# Mutating a minibinder against ClpS

The target was the ATP-dependent Clp protease adapter protein ClpS from Synechococcales.

Target sequence: MTHASETPVSSPGGGAAVMERQPETVRKPSPRYRVLLHNDPVNSMEYVVTSLREVVPSLSEQDAMAVMLEAHNSGVGLVIVCDIEPAEFYCESLKAKGLTSTIEPEE

Starting binder sequence: SNNERKIPLSVLADRIEETIRMIKGKPEERKRLKRLYDELAAAGEDEEAEETKRELERTIRAEEAGPENKKFLRRLHKKFAAQNAREEAEARQ

A model of the two together, with the target as the first chain:
Amino acid sequence: MTHASETPVSSPGGGAAVMERQPETVRKPSPRYRVLLHNDPVNSMEYVVTSLREVVPSLSEQDAMAVMLEAHNSGVGLVIVCDIEPAEFYCESLKAKGLTSTIEPEE
Amino acid sequence: SNNERKIPLSVLADRIEETIRMIKGKPEERKRLKRLYDELAAAGEDEEAEETKRELERTIRAEEAGPENKKFLRRLHKKFAAQNAREEAEARQ
């Protein structure tokens, strides 16, 4: 025994017509992260390039040089884009070598 | 969106050469800066002098690192320029 409605609230008809199945749950793709190297006024350029290649073995000498020059000339260079777990590993490994590194979502 | 960045060798070589031109590290400038540092140290130890000495120390370190960085960049520039010339010659065959 229960009455759903006691007061006939004269609602605008539009409200009752807006019933819908809410959209299905949207799973976001696994986000990618940029691993960044920041300008380094302390370490030599050679040490930076060597460290980049030791931490990220997939970087060629050309790519590691480009990253280092980008950081030197522009303040920050893009090391690699990858999933969060390897990005955190690379970032912490670069920091362990005395370099300044951060990660950020790719988008 | 792979993890590789592919920069053309000619572009990389140009950036290296440009960077060499911007790097400080002349011995005469380093000696001049060290003399200024010593003069400030002899003149006193107030707060303004300490700040200036810190700025000079940073500048002196940059001048000291410059020759090493230039040597490294010249070595890599020569290496990449030679590689680029080989690749261009092969492409013409």

All structures and effects described here were predicted by computer, and none was confirmed by experiment.

## The binder's second helix and target Glu61

The first step, K79A, replaced a lysine in the binder's second helix that formed a salt bridge with target Glu61. Computed binding went down sharply from that of the starting design, which served as the baseline. The variant could not be placed reliably on the target. Alanine has neither the charge nor the reach of lysine, so loss of the bridge was the likely cause.

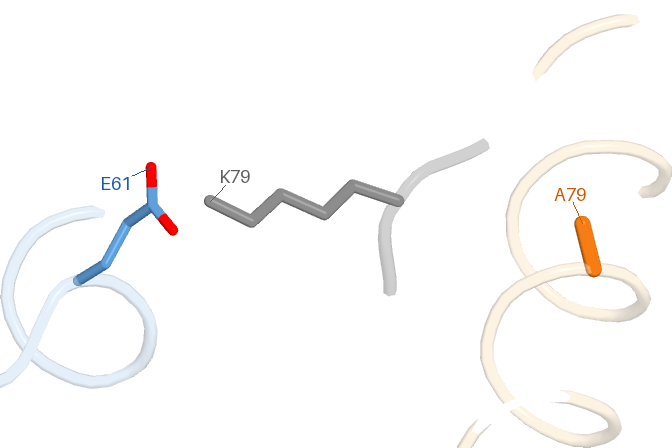
K79A overlaid on the earlier design's pose near target Glu61, with the old side chain in gray, the new one in orange and the target in blue. Dashes in these pictures mark polar contacts in a single prediction; the text goes by what most predictions agree on, which may be fewer bonds.

The next step, K79Y, put tyrosine in place of the same lysine opposite Glu61. Computed binding went down, and the arrangement of the complex was again uncertain. Tyrosine is large and can donate a hydrogen bond, but these properties apparently did not make up for a positive charge.

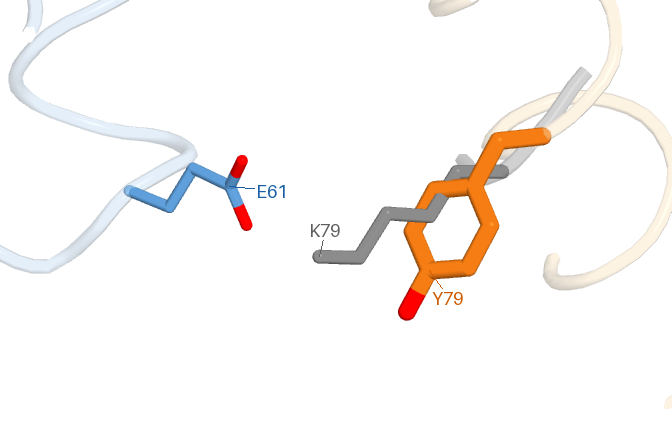
K79Y beside target Glu61.

With K79V, the partner of Glu61 became a short, branched hydrophobic residue. This also lowered computed binding and gave no dependable picture of the contacts. Valine cannot pair with a carboxylate and is a poor helix former, although the simplest explanation for all three results was the missing charge. Lys79 stayed in the baseline.

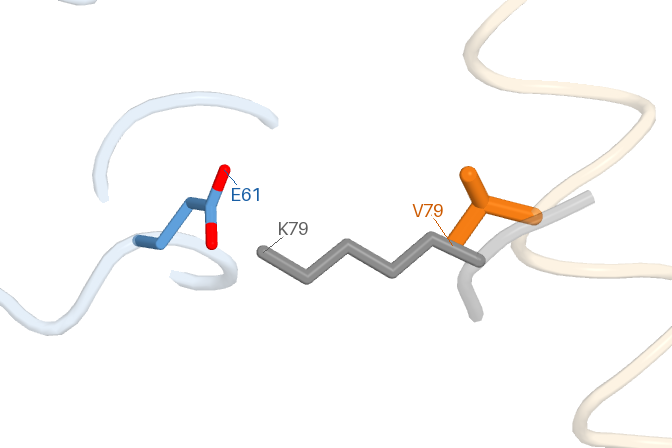
K79V beside target Glu61.

## The binder's N-terminal loop

R5W changed a loop arginine of the binder that made a salt bridge with target Glu70. A large drop in computed binding followed, and no reliable binding position emerged. The lost charge may have mattered, or the rigid, bulky indole may have fitted poorly where a flexible side chain had been.

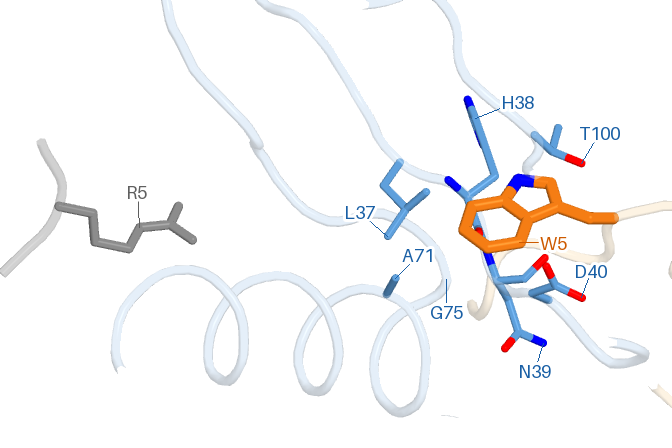
R5W overlaid on the earlier design's pose, with target residues including Leu37, His38, Asn39 and Asp40.

## The hydrophobic surface around target Met45 and Met65

The double mutation I16L/I23Y altered the binder's first helix, where Ile16 rested against target Met65 and Ile23 against target Met45. Computed binding fell far below the baseline, and the modelled complex was too uncertain to show new contacts. Leucine branches differently from isoleucine, and tyrosine is larger and more polar, so either could have disturbed the fit against the methionines. Their effects could not be separated.

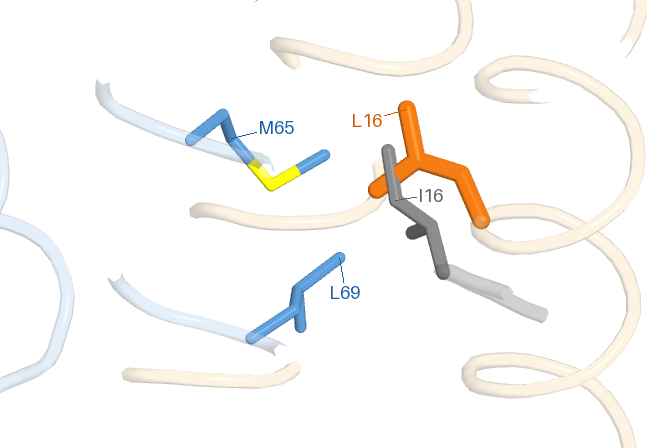
I16L with target Met65 and Leu69.

In the second helix, L76M replaced a leucine that also lay against target Met65. Computed binding went up, and the variant became the baseline. Met76 kept the contact with Met65 and reached target Glu61 as well, while binder Ile7 gained a contact with target Gln62. The longer, unbranched side chain probably followed the target's surface more closely while preserving the hydrophobic character of the position.

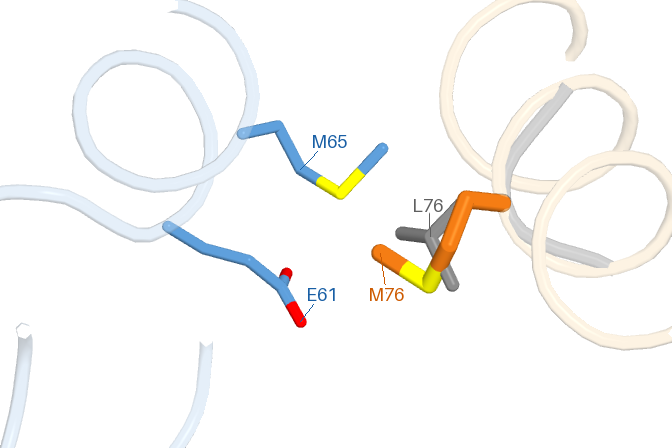
L76M with target Glu61 and Met65.

## Outer and flanking positions

L36R/R58A changed one residue in each binder helix, neither of which touched the target consistently. Computed binding rose, and both mutations were carried forward with Met76. Arg36 and Ala58 made no lasting contact either, and the contact between binder Ile7 and target Gln62 disappeared. The contacts therefore did not explain the gain.

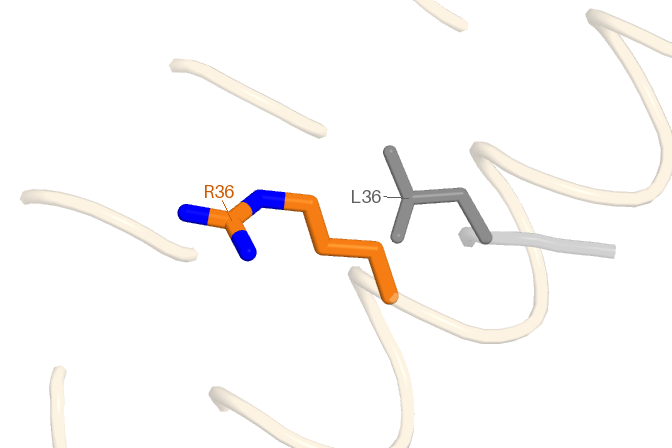
L36R with the old binder overlaid on the new pose and no target residue near enough to draw.

K6R exchanged one positive residue for another in the binder's loop, where Lys6 grazed target Gln62 and Asp63. Computed binding was essentially unchanged, so the lysine was retained. Arg6 only brushed Asp63, which suggested that neither side chain engaged this acidic residue closely enough to matter.

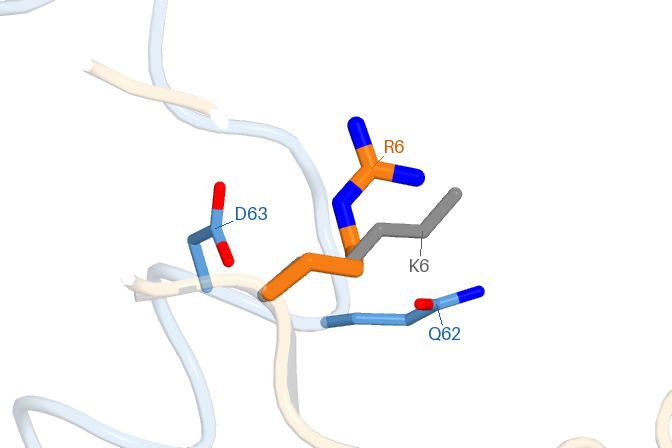
K6R with target Gln62 and Asp63.

## The target's helical face

The step L12R/I16V/R75E involved both binder helices. Leu12 had nestled against target Gln62, Met65 and Ala66, Ile16 had touched Met65, and Arg75 had formed a salt bridge with target Glu46. Computed binding went down steeply.

The binder shifted on the target. Arg12 touched only Ala66, Val16 lay against target Leu69, and Glu75 had no regular partner. Binder Ile7 and Ile23 lost their contacts with target Ala66 and Met45, respectively. In the new position, binder Glu4 met target Ile80, and binder Arg5 paired with target Glu106 while approaching the like charge of target Arg32. Plausible causes included a charge introduced at a hydrophobic site, a shorter side chain facing Met65, and an acid placed opposite Glu46, but no single mutation could be blamed.

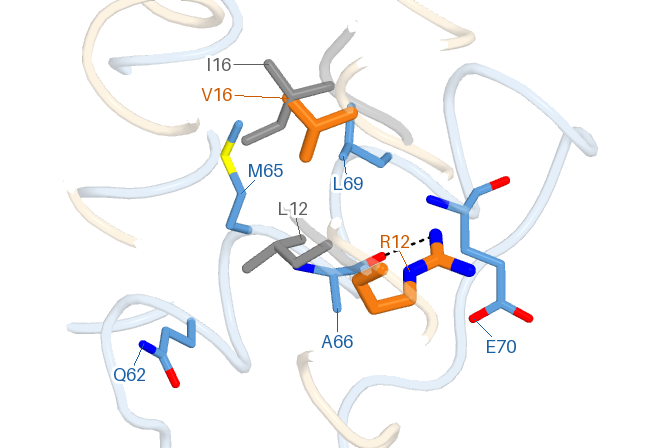
L12R and I16V with target Gln62, Met65, Ala66, Leu69 and Glu70.

R5Q/R15Y replaced two binder arginines. In the model of the current baseline, Arg5 donated a hydrogen bond to the backbone of target Leu78, and Arg15 made only glancing contact with target Leu69. Computed binding held about level, and the pair was not adopted.

Gln5 lightly touched target Asp63, Tyr15 lay against Leu69 and Asn73, and binder Ile7 regained its contact with target Gln62. The added packing may have offset the lost hydrogen bond, or both may have counted for little. At least alongside Tyr15, position 5 did not need a charge, which made bulk the likelier problem with the earlier tryptophan.

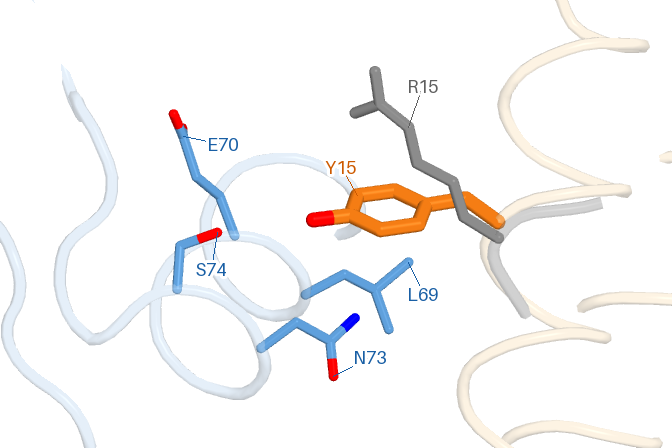
R15Y with target Leu69, Glu70, Asn73 and Ser74.

## The rim of the interface

K26L/R61Q/A62E changed Lys26 in the binder's first helix and Arg61 and Ala62 in its second, all without persistent target contacts. Computed binding went up, and the three mutations joined the baseline.

Glu62 lay against target His72 and formed a hydrogen bond with it, and binder Met22 came into contact with target Asn73. Gln61 skimmed the target loop residues Pro41 and Val42, whereas Leu26 found no regular partner. A carboxylate is a good acceptor for a histidine NH group, so extension of the interface to His72 was a reasonable explanation, although A62E was never tested alone.

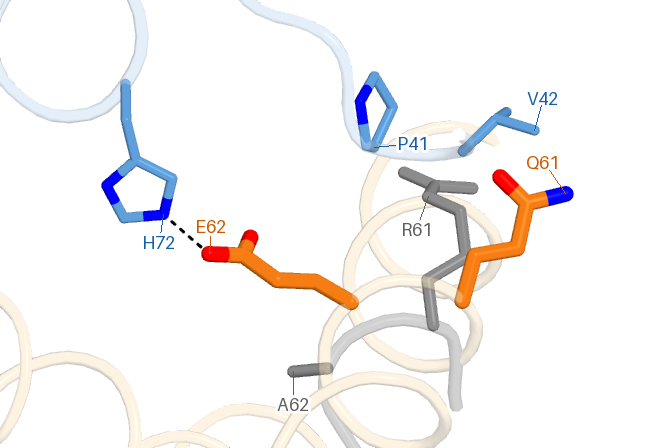
A62E and R61Q with target Pro41, Val42 and His72.

S1A removed the hydroxyl from the binder's first residue, which had made marginal contact with target Val81. There was no appreciable change in computed binding, and Ser1 remained. Ala1 had no consistent contact, suggesting that the tip of the chain contributed little.

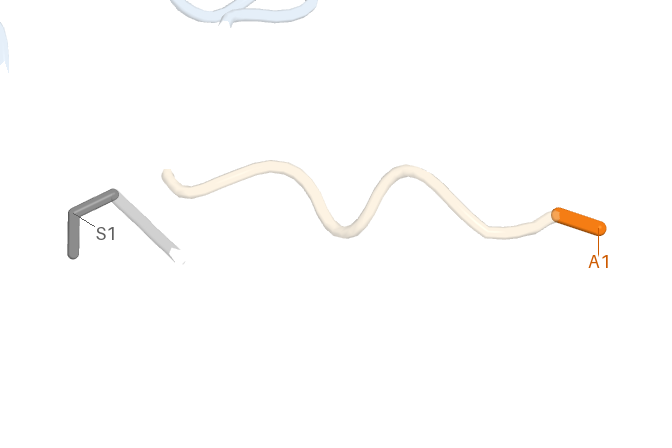
S1A with the old binder overlaid on the new pose and no target residue within drawing range.

M22Q placed an amide in the first helix, where binder Met22 leaned on target Asn73. Computed binding stayed about the same, and the baseline kept its methionine. Gln22 only grazed His72 and Asn73, and binder Glu62 lost its packing against His72 but not its hydrogen bond. Close packing at this part of the rim thus appeared to be of minor importance.

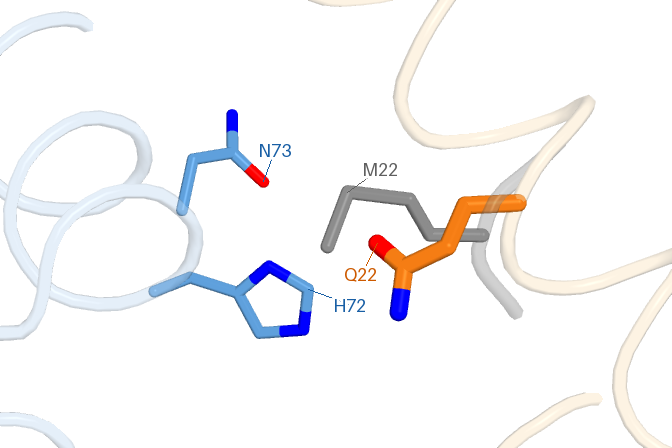
M22Q with target His72 and Asn73.

## The central patch and its acidic borders

A58F/F72I/R75N made three changes along the binder's second helix. Ala58 had just reached target Pro41, Phe72 had covered target Met45, Glu46, Val49 and Met65, and Arg75 had paired with Glu46. Computed binding went down, and the mutations were discarded.

Phe58 settled against Pro41, but Ile72 only brushed target Ser44, Met45 and Glu46, and Asn75 made no lasting contact. Binder Glu62 lost its hold on target His72, and binder Met76 lost target Glu61. Elsewhere, binder Thr19 met His72, and binder Ile7 gained a contact with target Gln62 and a backbone hydrogen bond to Asp63. These gains probably could not replace a central aromatic ring and a salt bridge, though the share of each mutation remained unknown.

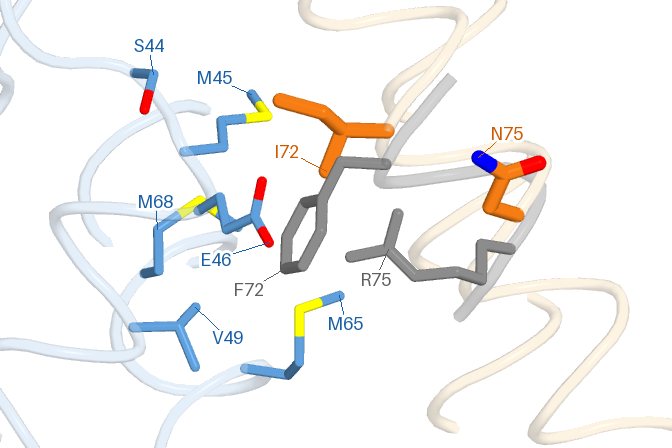
F72I and R75N with target Ser44, Met45, Glu46, Val49, Met65 and Met68.

K79R returned to the binder lysine that paired with target Glu61. Computed binding scarcely moved, and the baseline was left as it was. Arg79 preserved the salt bridge and also packed against the glutamate. Set beside the alanine, tyrosine and valine variants, this result supported the inference that the position needed a long, positively charged side chain.

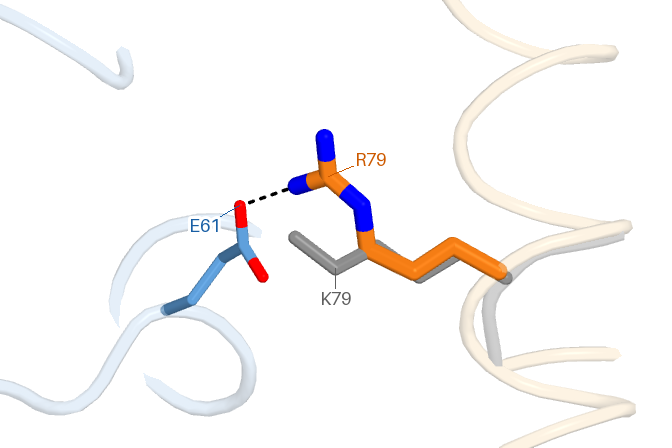
K79R beside target Glu61.

In L12Y/Q61M/N69V, the binder residues replaced were Leu12, which contacted target Gln62, Met65 and Ala66; Gln61, which skimmed Pro41 and Val42; and Asn69, which touched Met45 and hydrogen-bonded to its backbone. Computed binding went down by a wide margin.

Tyr12 retained Gln62 and Met65 but lost Ala66, and Met61 had no regular partner. Val69 still touched Met45, but its side chain could not form the hydrogen bond. Binder Leu9, Ile16 and Glu62 also lost their packing against target Gln62, Met65 and His72, respectively. The larger tyrosine may have held the first helix away from the target, and the missing hydrogen bond may have loosened the second, but this step isolated neither effect.

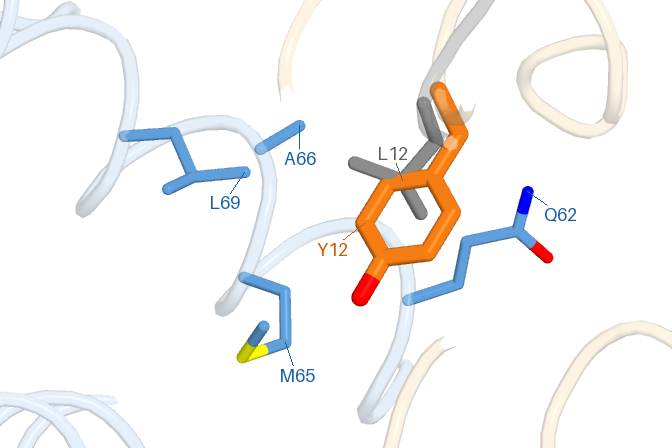
L12Y with target Gln62, Met65, Ala66 and Leu69.

## The interface as a whole

The best design carried K26L/L36R/R58A/R61Q/A62E/L76M. Its computed binding was far above that of the starting design, and its interface was predicted with confidence.

Final binder sequence: SNNERKIPLSVLADRIEETIRMIKGLPEERKRLKRRYDELAAAGEDEEAEETKRELEATIQEEEAGPENKKFLRRMHKKFAAQNAREEAEARQ

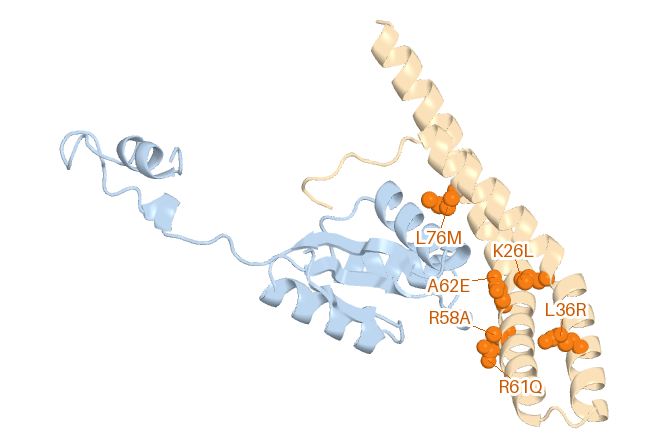
The whole final complex, with the target in pale blue, the binder in pale orange and the side chains that differ from the start as orange spheres.

The predictions favored a binder that covered target Met45, Met65 and their neighbors with hydrophobic side chains. Binder Ile7, Leu9, Leu12, Ile16 and Ile23 supplied these from the loop and first helix, and Phe72, Leu73, Met76 and Phe80 from the second helix. At position 76, a single mutation showed a preference for flexible methionine over leucine.

Around this patch, the favored design matched the target's polar groups. The clearest preference was for lysine or arginine at binder position 79, opposite target Glu61. Combined mutations gave less direct support for binder Arg75 opposite Glu46, a hydrogen-bonding Asn69 at the Met45 backbone, and an acceptor such as Glu62 beside His72. Binder Thr19 touched target Leu69 and hydrogen-bonded to Asn73, but was never varied. Binder positions 1, 6 and 22 tolerated the modest changes tried.

The predictions argued against an uncharged residue at binder position 79 and against tryptophan at position 5. With less certainty about individual causes, they also disfavored combinations that put charge or aromatic bulk at position 12, reshaped Ile16 and Ile23, removed the ring of Phe72, or gave up the polar interactions of Asn69 and Arg75.